The binder covers a mostly helical patch on a globin from Psychromonas sp. MB-3u-54. Exposed leucines lie among acidic and basic side chains there, and a neighbouring loop adds a phenylalanine and a lysine. The binder is a nanobody that reaches this surface with its three binding loops, CDR1, CDR2 and CDR3.

Target sequence: MSFESCEYGVGDNSYTMAGKLSGITKLVDDFYHNMNVFSKSKKIRDMHPSDLSESRKKLSCFLSGWLGGPKLYAEHYGSINIPLAHKHLSVGIEERDAWLLCMQKAIDQQPYEASFKIYLMAQLRVPAERIRMVSGT

Starting nanobody: QVQLVESGGGLVQAEGSLRLSCLVSGDTRYAISMGWYRQAPGKQREFVARISRFGEIEYADSVRGRFTISKDNSKKTLYLQMGSLQPEDTAVYYCRLSSFSDYWGQGTQVTVSS

Every complex here is a computed model, and every outcome is predicted from those models rather than measured. Residues are numbered sequentially along each chain, without an antibody numbering scheme. Each round makes replacements in the nanobody and compares the result with the baseline, the best design so far.

## Round 1: S52R

What happens when S52R puts a long, positive side chain into CDR2?

Prediction: The design ranks worse, and the baseline stays. Serine only grazes target R96 and D97, and with arginine the model finds no reliable binding arrangement. Crowding or repulsion from target R96 is possible, but neither is shown.

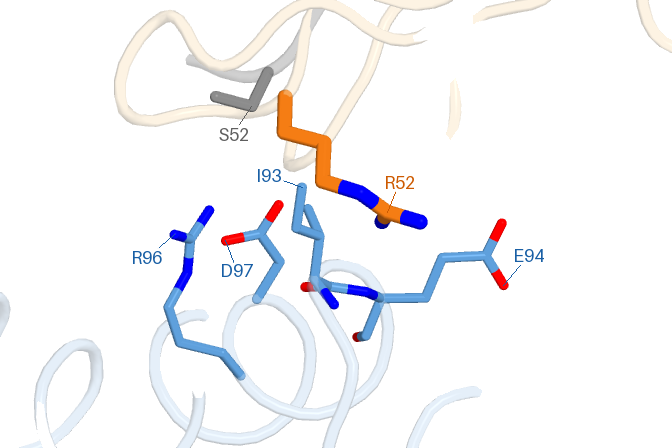
S52R is laid onto the baseline's pose, with the old side chain gray, the new one orange, and target I93, E94, R96 and D97 blue. These views use one predicted model apiece and draw its polar contacts as dashes; the description keeps to bonds found in a majority of the models.

## Round 2: F100W

Does a larger aromatic group in CDR3, F100W, make a difference?

Prediction: It ranks about the same, so phenylalanine stays. Binder F100 rests against target F38, L101 and K105. Tryptophan keeps F38 and K105 but loses L101, while binder I32 picks up F38. The gain and loss may cancel.

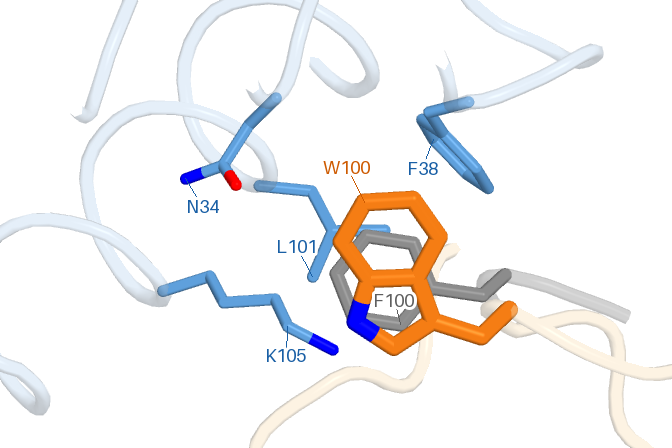
F100W is shown with target N34, F38, L101 and K105.

## Round 3: R50K+F100T

How does the nanobody fare with R50K+F100T, changing CDR2 and CDR3 together?

Prediction: It ranks far worse and is set aside. In the baseline, binder R50 forms a salt bridge with target E94, and binder F100 covers target F38, L101 and K105. The variant cannot be placed with confidence. Lysine keeps the charge with less reach, and threonine removes a broad ring; either could be responsible.

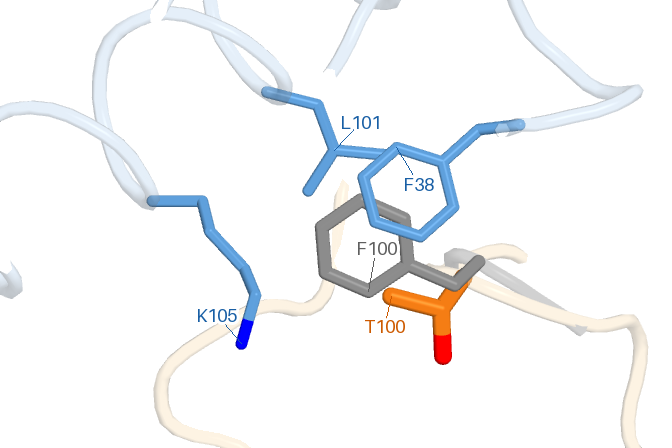
F100T is laid onto the baseline's pose beside target F38, L101 and K105.

## Round 4: R53L

What follows when R53L trades a charge in CDR2 for a hydrophobic side chain?

Prediction: The design ranks better and becomes the baseline. Arginine hydrogen-bonds to target Q104. Leucine instead lies against target D97 and L100 and makes a backbone hydrogen bond to D97, while binder F54 gains contact with target E129. A compact nonpolar group probably suits the exposed L100 better than a long charged one.

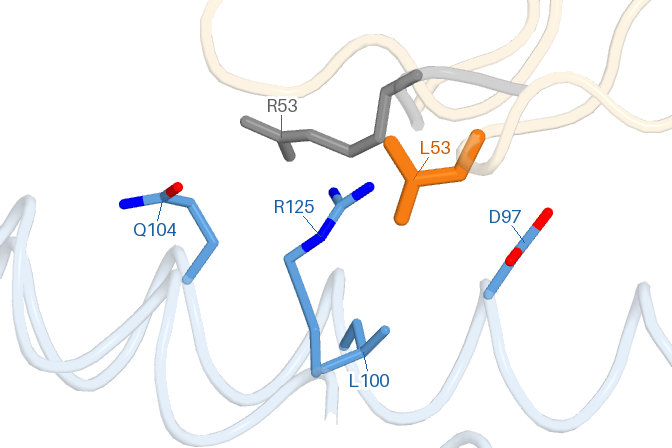
R53L is shown with target D97, L100, Q104 and R125.

## Round 5: Y30W+S98G

Where does Y30W+S98G land, enlarging a CDR1 ring and removing a CDR3 side chain?

Prediction: This pair ranks worse and is dropped. Tryptophan keeps tyrosine's contacts with target L101, Q104 and K105, but touches D108 without the hydrogen bond. Glycine loses serine's hydrogen bond to target K40. Binder R29 also exchanges a salt bridge with D108 for a backbone hydrogen bond to Q104. The polar losses may outweigh the gains, which include binder R50 pairing with target E94.

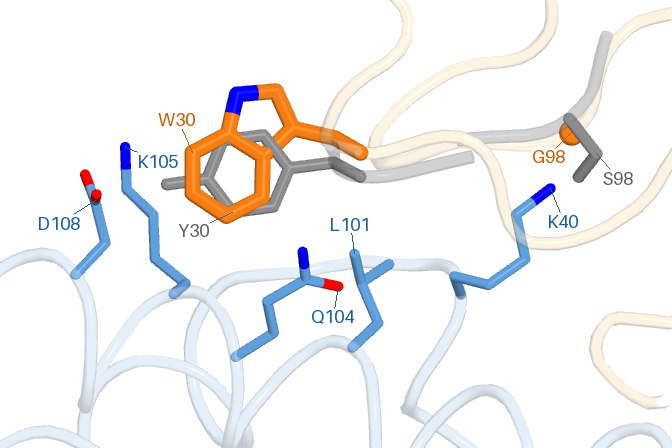
Y30W+S98G is shown with target K40, L101, Q104, K105 and D108.

## Round 6: S99T+D102R

What do a branched side chain and a charge reversal in CDR3, S99T+D102R, do?

Prediction: They rank worse, leaving the baseline unchanged. Target K40 loses its salt bridge with binder D102, its backbone hydrogen bond with S99 and its hydrogen bond with S98. It now brushes binder I32 but faces a positive arginine. Repulsion is a plausible cause, though threonine may contribute.

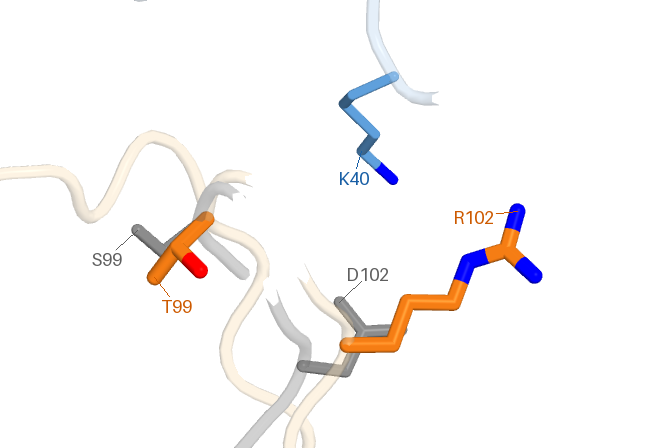
S99T+D102R is shown with target K40.

## Round 7: I32T+S99G

How do smaller residues in CDR1 and CDR3, I32T+S99G, compare?

Prediction: Together they rank better, and both are carried forward. Threonine touches target D97 and L101 as isoleucine does, and glycine preserves the backbone hydrogen bond to target K40. Binder R50 regains its salt bridge with target E94, while binder S98 loses its bond to K40. A more polar neighbour might suit D97, but the contacts do not clearly explain the gain.

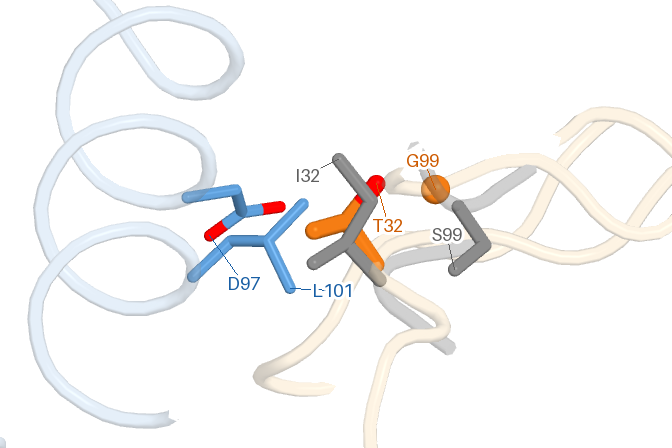
I32T+S99G is shown with target D97 and L101.

## Round 8: F54Y

Does it matter if F54Y adds one hydroxyl to CDR2?

Prediction: The variant ranks far worse, so phenylalanine remains. Binder F54 nestles among target R96, L100, R125 and E129, whose charged members also offer stretches of hydrocarbon. With tyrosine, no dependable complex emerges. The site may lack room for the hydroxyl, or a partner positioned to bond with it.

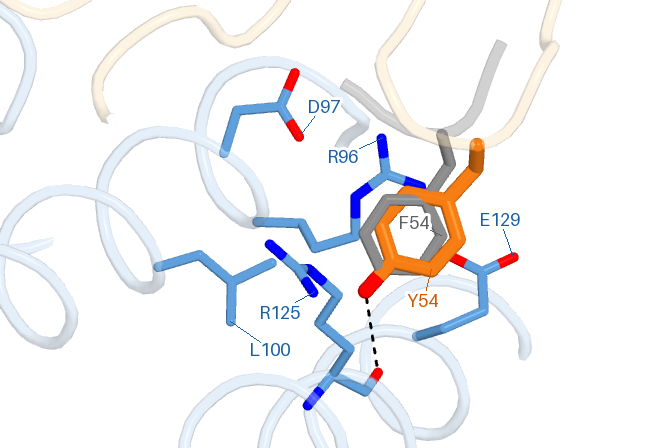
F54Y is shown with target R96, D97, L100, R125 and E129.

## Round 9: L53R+F54Y

What if that tyrosine comes with the original arginine next door, as L53R+F54Y?

Prediction: This also ranks far worse and is discarded. The replacements alter both binder residues that cover target L100, and the nanobody's placement becomes uncertain. Arginine does not rescue tyrosine, consistent with each being the less favoured choice when compared singly.

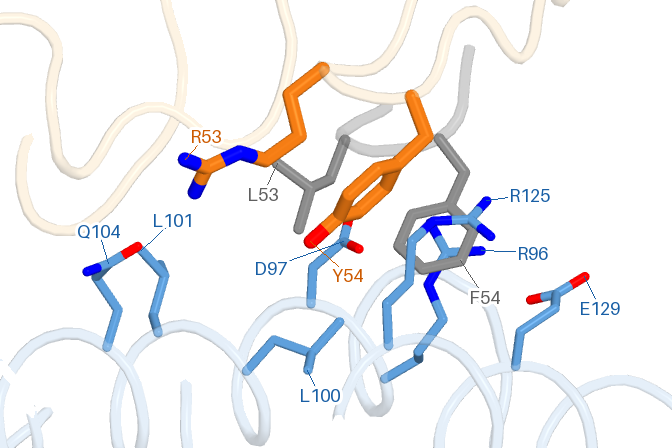
L53R+F54Y is shown with target R96, D97, L100, L101, Q104, R125 and E129.

## Round 10: Y30H+L53F

What comes of Y30H+L53F, a smaller ring in CDR1 and a new ring in CDR2?

Prediction: The result ranks far worse, and neither replacement is kept. Binder Y30 spans target L101, Q104 and K105 and hydrogen-bonds to D108, while binder L53 fits against target D97 and L100. The variant yields no trustworthy arrangement. Histidine may fall short of D108, or phenylalanine may fit poorly; the pair cannot separate these possibilities.

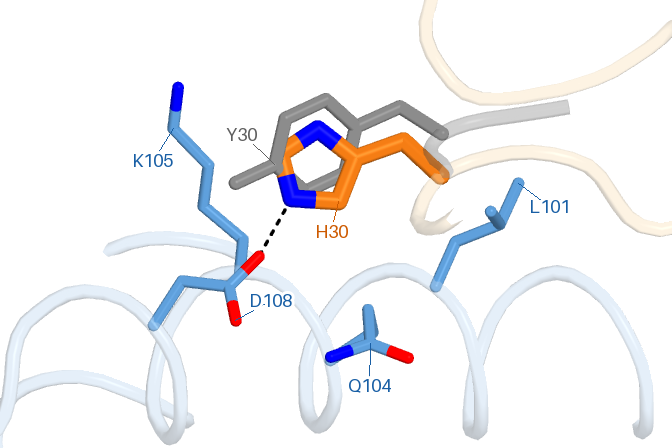
Y30H is shown with target L101, Q104, K105 and D108.

## Round 11: S52R+S98D

How does S52R+S98D do, adding a positive charge to CDR2 and a negative one to CDR3?

Prediction: It ranks better and takes over as the baseline. Where serine hardly reaches the target, binder R52 lies along target I93 and forms a salt bridge with E94. Binder R50 gives up its own bridge to E94, and L53 loses its backbone bond to target D97. Binder D98, like the serine before it, only skims target K40, though its charge could help.

S52R alone ranks worse in the starting design, so its effect appears to depend on context, whether that is D98 or the replacements adopted since.

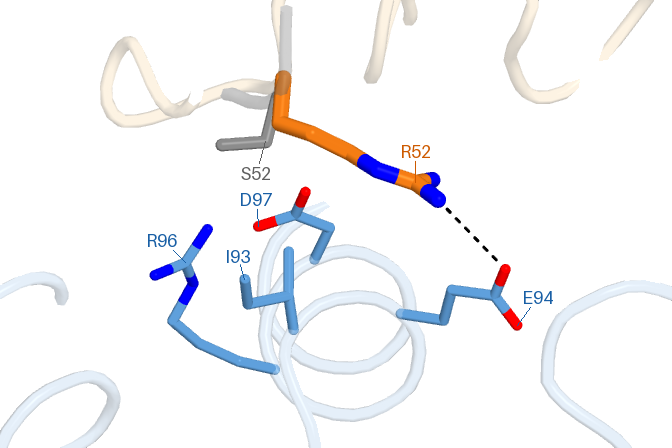
S52R is shown with target I93, E94, R96 and D97.

## Round 12: L53W

What changes when L53W brings the largest side chain into CDR2?

Prediction: The ranking is about level, and leucine stays. Tryptophan keeps the contacts with target D97 and L100 and extends to L101 and M121. The position evidently has room for bulk, but touching more of the target brings no predicted advantage.

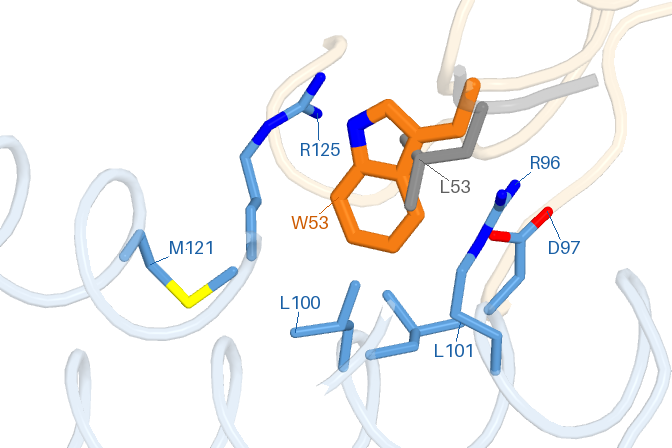
L53W is shown with target R96, D97, L100, L101, M121 and R125.

## Round 13: F54D

How does an acid in place of a CDR2 ring, F54D, turn out?

Prediction: It ranks far worse and is not adopted. Phenylalanine's neighbours include target R96 and R125, which might attract an acid, yet the model cannot settle on a complex. Aspartate is probably too short and polar to cover target L100, and target E129 may repel it.

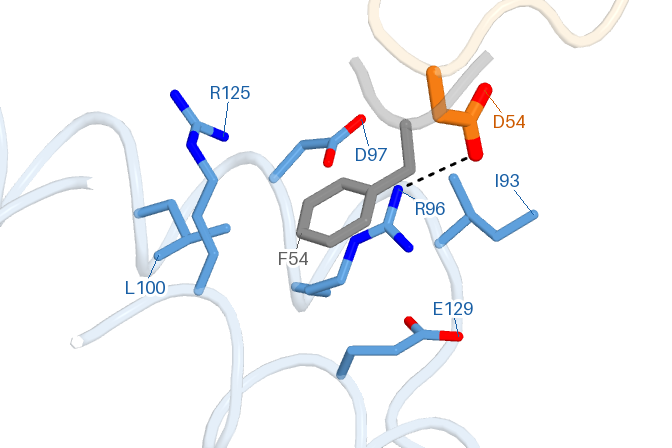
F54D is shown with target I93, R96, D97, L100, R125 and E129.

## Round 14: F54M+D102Y

What about F54M+D102Y, with a flexible nonpolar chain in CDR2 and an aromatic ring in CDR3?

Prediction: The combination ranks far worse, so the baseline holds. Methionine keeps contact with target R96 and E129 but loses L100 and R125. Tyrosine finds no lasting partner, and target K40 loses both the salt bridge and its backbone bond with binder G99. Separate parts of the interface suffer, so neither replacement can take all the blame.

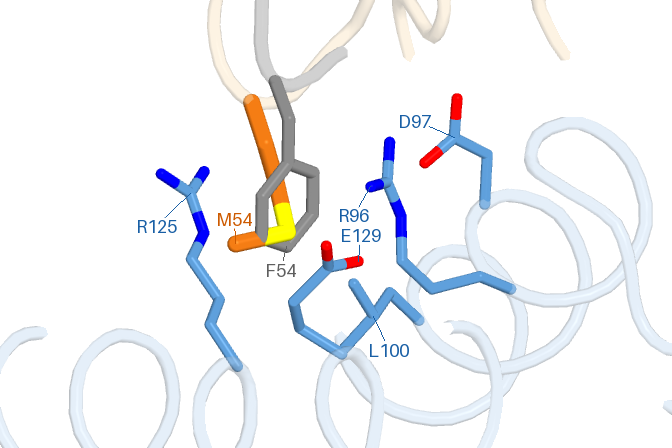
F54M is shown with target R96, D97, L100, R125 and E129.

## Round 15: T32F+E56N

Where does T32F+E56N rank, adding bulk to CDR1 and removing a charge from CDR2?

Prediction: Far worse, and both replacements are left behind. Binder T32 sits against target D97 and L101. Binder E56 touches target I93 and forms a salt bridge with target R96, despite the like charge of nearby E129. No convincing complex is found for the variant, perhaps because the ring crowds the helix or because asparagine cannot keep the bridge.

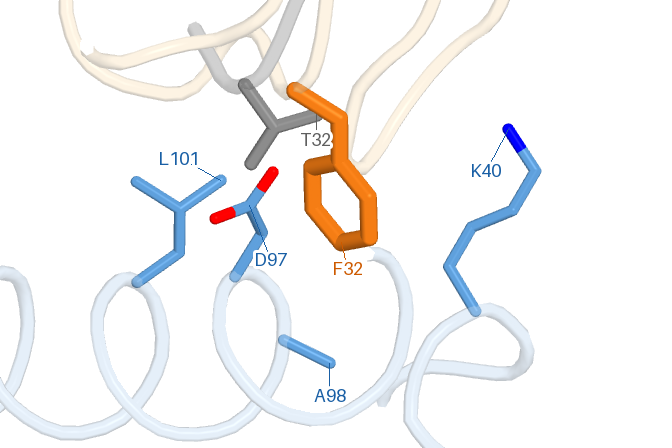
T32F is shown with target K40, D97, A98 and L101.

## What this target wants

The best design is the baseline from round 11, carrying I32T+S52R+R53L+S98D+S99G. It ranks far better than the start, with moderate confidence in its predicted interface.

Final nanobody: QVQLVESGGGLVQAEGSLRLSCLVSGDTRYATSMGWYRQAPGKQREFVARIRLFGEIEYADSVRGRFTISKDNSKKTLYLQMGSLQPEDTAVYYCRLDGFSDYWGQGTQVTVSS

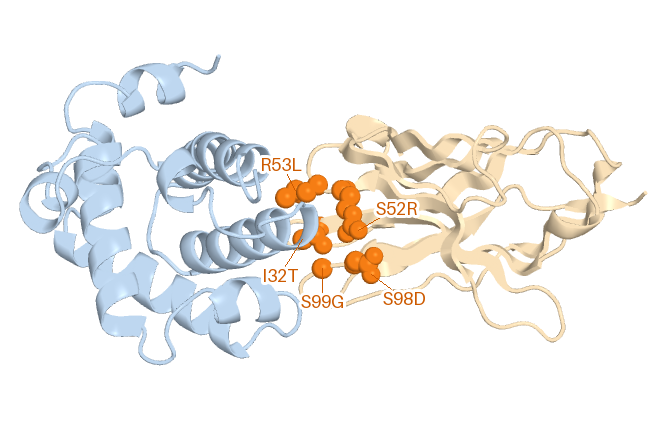
The whole final complex is shown with the target pale blue, the binder pale orange, and side chains that differ from the start as orange spheres.

The predictions favour nonpolar cover over the target's leucines. At binder position 54 that means phenylalanine, lying among target R96, L100, R125 and E129. At position 53 leucine outranks arginine, and tryptophan does about as well as leucine. Binder position 100 accepts phenylalanine or tryptophan against target F38 and K105, while binder Y30 both covers target L101 and hydrogen-bonds to D108.

Around this centre, the favoured design matches charges: binder R29 with target D108, binder R52 with target E94, binder E56 with target R96, and binder D102 with target K40. The binder's small T32 and G99 are supported only as a pair, as are R52 and D98.

The clearest things to avoid are tyrosine and aspartate at binder position 54. With less certainty, because the replacements come in pairs, the predictions also discourage losing the tyrosine at 30, adding a ring at 32, removing the ring at 100, and giving up the acids at 56 and 102.